Scientist: Which surface of the bacterial molybdate transport system regulatory protein does this minibinder cover?

Colleague: An exposed strand, a hydrophobic helix face beside it, and a positively charged patch. All structures and outcomes here are a model's predictions, not laboratory measurements.

Scientist: The target sequence is MARRAAPKEGGNSVGLDKKLIVHCKVWVEDDTGALVFGAGRLRILEAVERAGSIIGAAKELGMSYSAVWGKIRATEERLGCPVLNKKIGGIKGGGSALTPFAKDLLERFRTLEERTQEAAERIFEDIFGKSSLPGSP

The starting binder, our lead for now, is ERELRVRLKLTIIEDSPEAAAAVRDYFDAMDDDDAPPPPPEGSTVIEIDGSLNIEESIEQKAENFAALLQ

Co-folded model of the target and the binder:
């Protein structure tokens, strides 16, 4: 006997007055809780790949050269392997290239981000639906 | 050798351009090694340990969140 509906109330009820959406952030930590890599670290590597140099990446990102370099070194230290090739034809900072490992990491992390966001959106839509929250007709 | 863990944070907020921008700023600030900033006003934040199946974890957390709204 469900003739009593009165569903929409209760402060944060997401019923008819607004729609909620989920935003998803994913990153990787080591066993001490330190950031190993995430979107920001990978954006730096993407800029190096596009620019072909750390100086060019720094310009693109609006960061100092030392800040970009420092984040790259921290990433390599926490991963335990290089992400830039060390032998760049005698051009300091002007001939940097990603290692094959770094290129593979970039691609896999972009895929992880994309698929995780899609899964979160799909699952929330299924549970909350277009009818908003439970109790919506 | 080291143990790596995938971490996941869900931020649930109203569907508006202003809220989306605030979440973007929040996520960008989290990319540093410094302490993260507070989450956007009006958001609900759920953290998930990625040692489990990510989709099952999201589903469980979404169901729990829906139950809290009752």

How do they fit together?

Colleague: Binder residues R5 to I13 pair with target strand residues I21 to E29 through backbone hydrogen bonds. The binder's first helix and the following loop reach that strand and the basic patch, including the target's R41, R43 and R78. Its second helix lies along the target's A119 to F128.

Scientist: What does D31M do, in the binder's first helix?

Colleague: Computed binding goes down. Aspartate forms salt bridges with the target's K25 and R43 and a hydrogen bond to the G40 backbone. Methionine only grazes target K25 and A39, and binder D32 loses its salt bridge to target K71. This site probably needs a charged hydrogen bond acceptor.

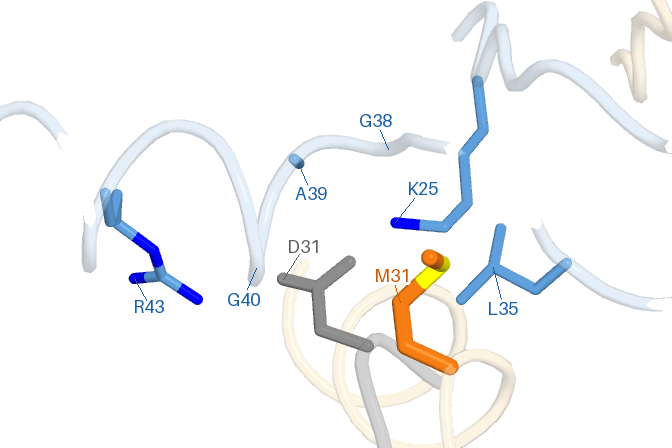
D31M near target K25, A39, G40 and R43, with the old side chain gray, the new one orange and target residues blue. Each close-up shows one of several predicted models, with close polar atoms joined by dashes; a bond that most other predictions lack is treated as absent in the text.

Scientist: And E59K, in the second helix?

Colleague: The prediction is essentially unchanged, so the current lead stays. Both side chains rest against the target's I123, presumably through their hydrocarbon portions, which would explain why reversing the charge matters little.

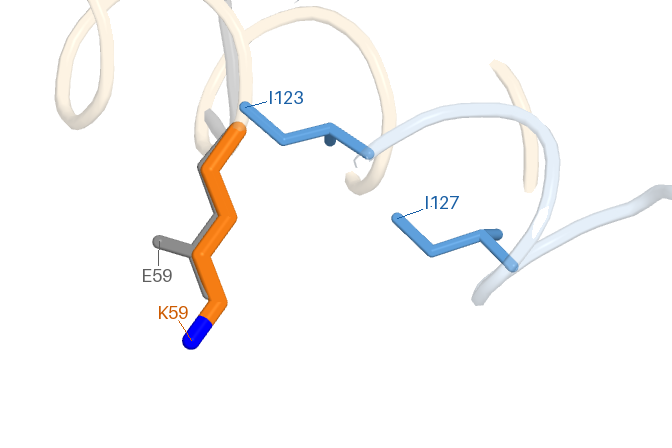
E59K beside target I123 and I127.

Scientist: How about E3Q+E63R?

Colleague: That mutant comes out level and is not kept. In the binder's opening loop, position 3 holds the target's D31 through a backbone hydrogen bond, which glutamine preserves. In the second helix, arginine only brushes target I127, as glutamate does.

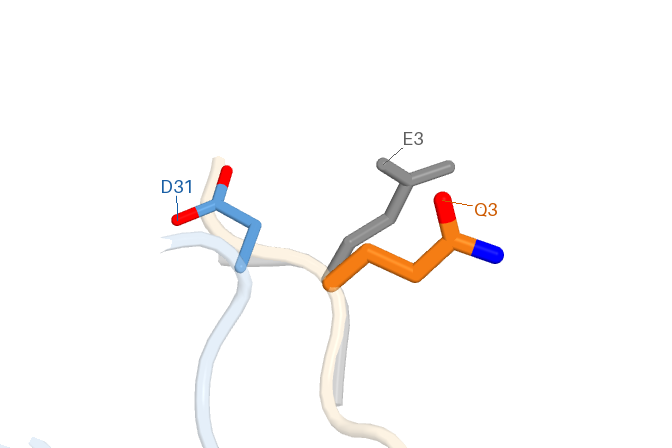
E3Q beside target D31.

Scientist: What happens with L4K+D15Y, at opposite ends of the binder's strand?

Colleague: It is far less likely to bind, by the model. Lysine keeps leucine's contact with target V28 and trades D30 for V36, while tyrosine keeps aspartate's contacts with target K19 and I21. Elsewhere, binder D33 gains contacts, but binder I12, V23 and F27 lose packing against the target strand. A charge among valines could be costly, as could losing an acid near K19, but the mutations cannot be separated.

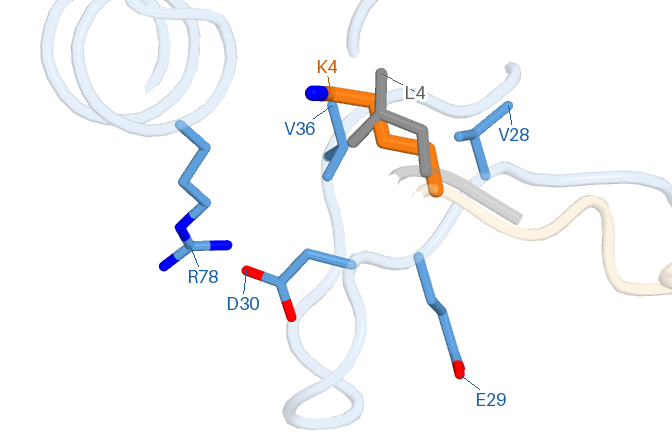
L4K among target V28, D30 and V36.

Scientist: What about E3P+R7Q?

Colleague: Computed binding holds steady, and the current lead remains. Proline keeps the backbone bond to target D31 and adds packing there. On the binder's strand, glutamine still lies against target W27 and E29, though arginine's salt bridge to E29 is gone, as is the one from binder D33 to target R78. Both seem dispensable here.

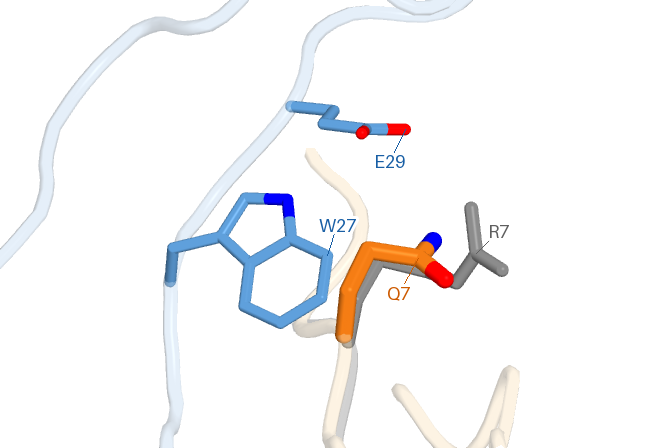
R7Q beside target W27 and E29.

Scientist: And I58V+E63P, both in the second helix?

Colleague: The pair is predicted to impair binding. Isoleucine sits against the target's A120, I123 and F124, whereas neither valine nor proline makes a lasting contact. Binder E55 and E59 also lose their hold on the target helix. Valine may be too short, proline may distort the binder's helix, or both.

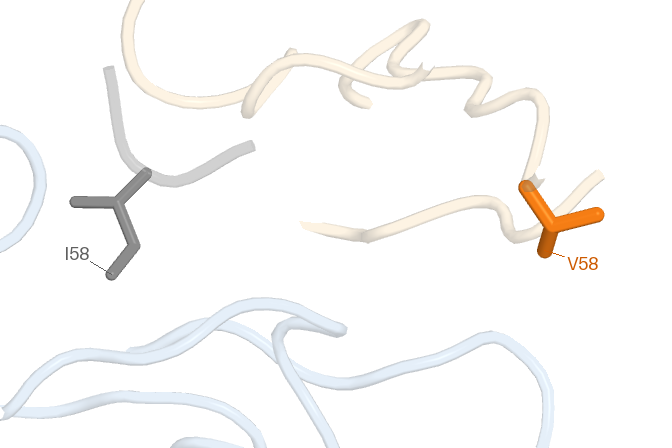
I58V, with the old binder laid onto the new pose and no target residue close enough to draw.

Scientist: How does R5Y+R7F fare, on the strand?

Colleague: It comes out far behind in the prediction. Both positions keep their backbone bonds, tyrosine adds packing against target D30 and D31, and phenylalanine still covers target W27 and E29. The salt bridge to E29 disappears, along with binder D33's bridges to target R41 and R78. Since the R7Q mutant tolerates losing the E29 bridge, that alone is an unlikely explanation. Removing both arginines beside an acidic stretch of the target may matter.

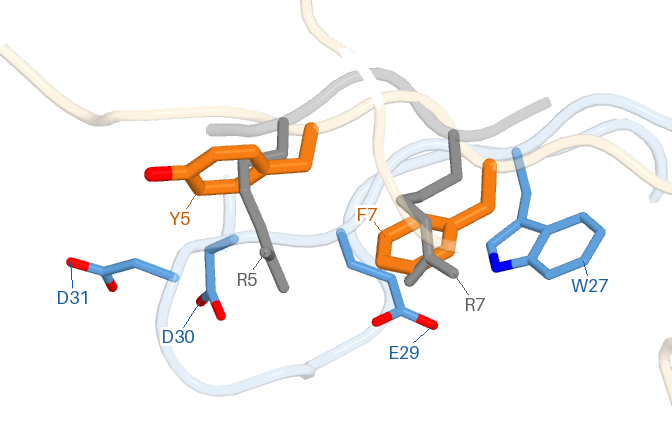
R5Y+R7F along target W27, E29, D30 and D31.

Scientist: What does L8I+E63R do?

Colleague: Computed binding goes up, and this becomes the current lead. On the binder's strand, position 8 keeps target T116 and shifts its other contact from C24 to V26. Arginine now settles against target I127, which glutamate only brushes. Isoleucine's branched side chain generally suits strands, and E63R makes no difference when paired with E3Q. Still, L8I never appears alone, so the gain belongs to the pair.

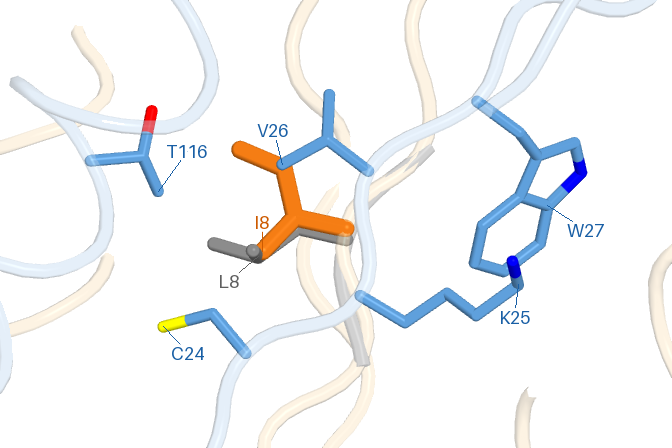
L8I near target C24, V26 and T116.

Scientist: And A62L, added to that lead's second helix?

Colleague: The mutant comes out ahead in the prediction and takes over as the current lead. In the previous lead, alanine hardly reaches the target's I123, I127 and F128. Leucine packs against I123 and F124, plausibly filling hydrophobic space that a methyl group leaves empty. The gain comes even though binder I8 loses contact with target V26.

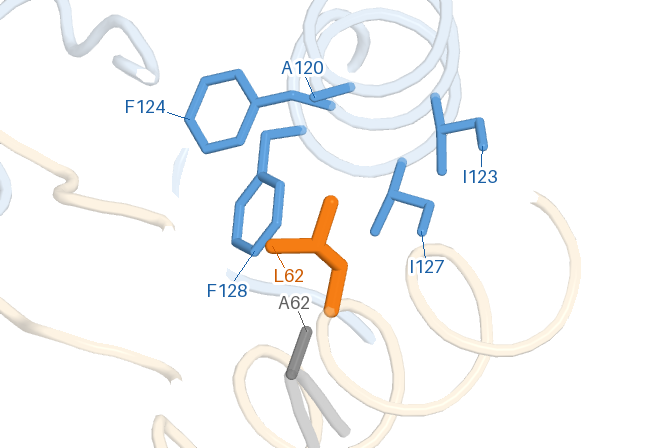
A62L facing target I123, F124, I127 and F128.

Scientist: What about E3P without R7Q?

Colleague: There is no real change in the prediction, so it is left out. Proline rests against the target's D31, this time without the backbone hydrogen bond. This end of the binder appears forgiving.

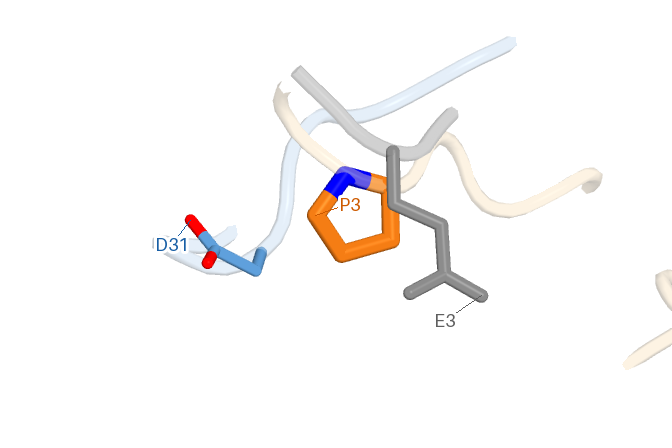
E3P next to target D31.

Scientist: And D33E, in the loop after the first helix?

Colleague: It is about as likely to bind as the current lead, which stays. Glutamate preserves the salt bridges to target R41 and R78 and adds packing against L35. Flexible arginines can probably accommodate either length of acid.

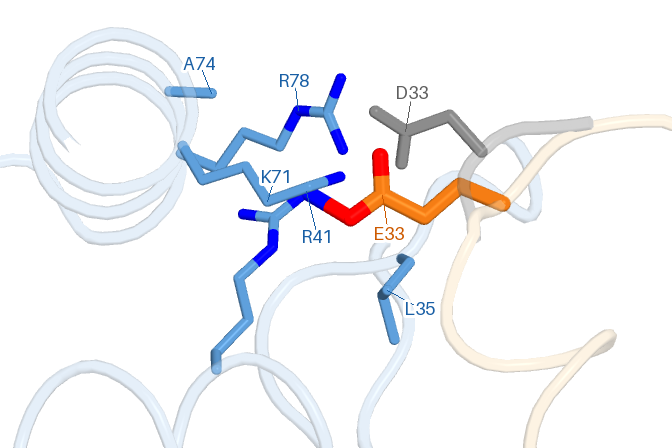
D33E near target L35, R41 and R78.

Scientist: What does D28R do, in the first helix?

Colleague: Computed binding barely moves, and the mutation is not adopted. Aspartate's salt bridge with target R43 gives way to an arginine lying against it, positive charge beside positive charge. Arginines can stack, which may offset the repulsion, but this bridge looks optional.

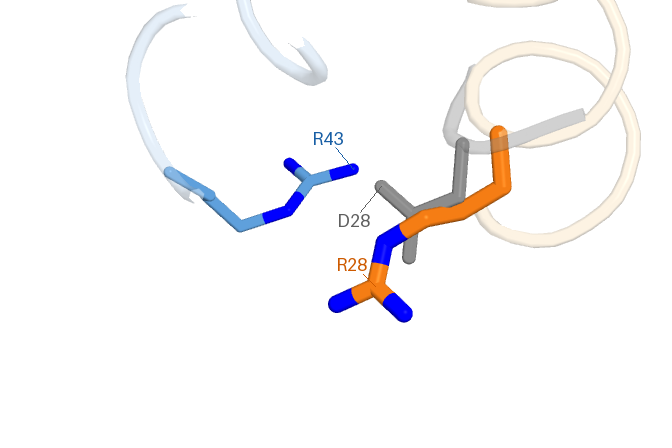
D28R beside target R43.

Scientist: How about V6I+E56A?

Colleague: The prediction is a draw, leaving the current lead in place. On the binder's strand, valine packs against target L112, while isoleucine only skims V26 and W27. Binder I8 regains target V26, perhaps compensating. Position 56, in the second helix, has no lasting target contact either way.

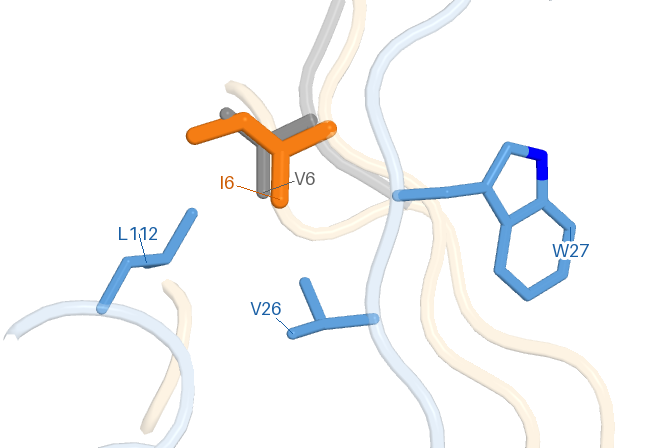
V6I near target V26, W27 and L112.

Scientist: And E41T+E59N?

Colleague: Predicted binding stays much the same, so neither is carried forward. Binder loop position 41 makes no stable contact with the target. Asparagine at 59 meets target I123 just as glutamate and lysine do, suggesting that this position needs no particular charge.

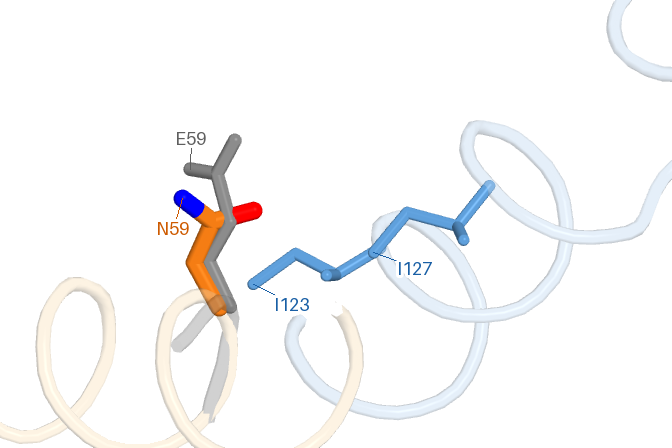
E59N beside target I123 and I127.

Scientist: What happens with L68S, late in the second helix?

Colleague: It ties with the current lead and is set aside. Neither leucine nor serine engages the target consistently, so this hydrophobic side chain apparently adds little to the interface.

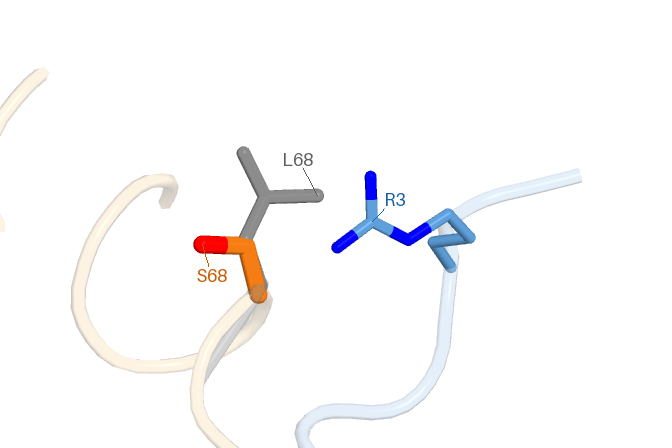
L68S with target R3.

Scientist: And F27R, in the first helix?

Colleague: Computed binding goes down sharply. Phenylalanine lies across the target's H23, C24 and K25, with a backbone hydrogen bond to K25, while arginine retains only H23. Binder V6 and I12 lose packing, and binder D31 loses its salt bridge to target R43, although binder I13 gains contact with target I21. The ring probably anchors this helix on the target strand, a job poorly suited to a flexible positive side chain near K25.

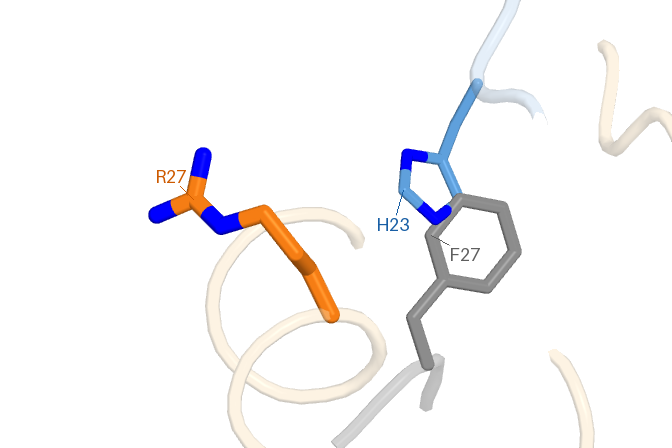
F27R beside target H23, with the old binder laid onto the new pose.

Scientist: Which design is best overall?

Colleague: The one carrying L8I+A62L+E63R. It is more likely to bind than the starting design, by the model, and its interface is predicted with confidence.

Its sequence is ERELRVRIKLTIIEDSPEAAAAVRDYFDAMDDDDAPPPPPEGSTVIEIDGSLNIEESIEQKLRNFAALLQ

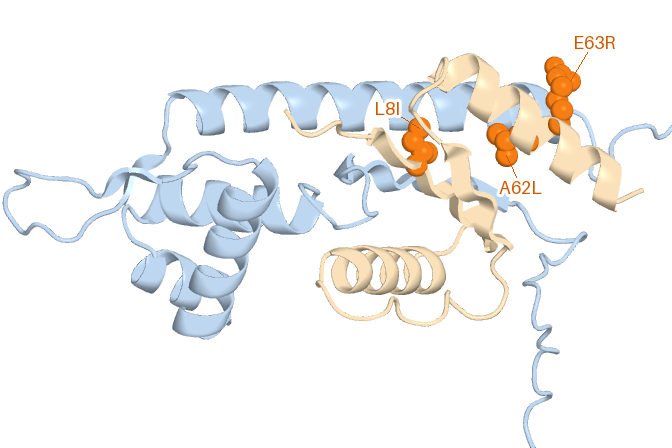
The final complex, with the target pale blue, the binder pale orange and the side chains that differ from the start as orange spheres.

Scientist: So what does this target want from a binder?

Colleague: The predictions favor a strand paired along the target's I21 to E29, with hydrophobic side chains at binder positions 8, 10 and 12. They favor the aromatic F27 over that strand, and the acidic D31 facing target K25 and R43. Against the target helix, they favor leucine over alanine at binder position 62, alongside I58, with R63 supported only together with I8.

Binder positions 3, 28, 41, 56, 59 and 68 tolerate the substitutions tried, and 33 accepts either acid. The predictions argue against methionine at 31, arginine at 27, and the combinations L4K+D15Y, R5Y+R7F and I58V+E63P. Overall, they favor filling the hydrophobic space beside target I123 and F124 while keeping the binder's aromatic and acidic anchors.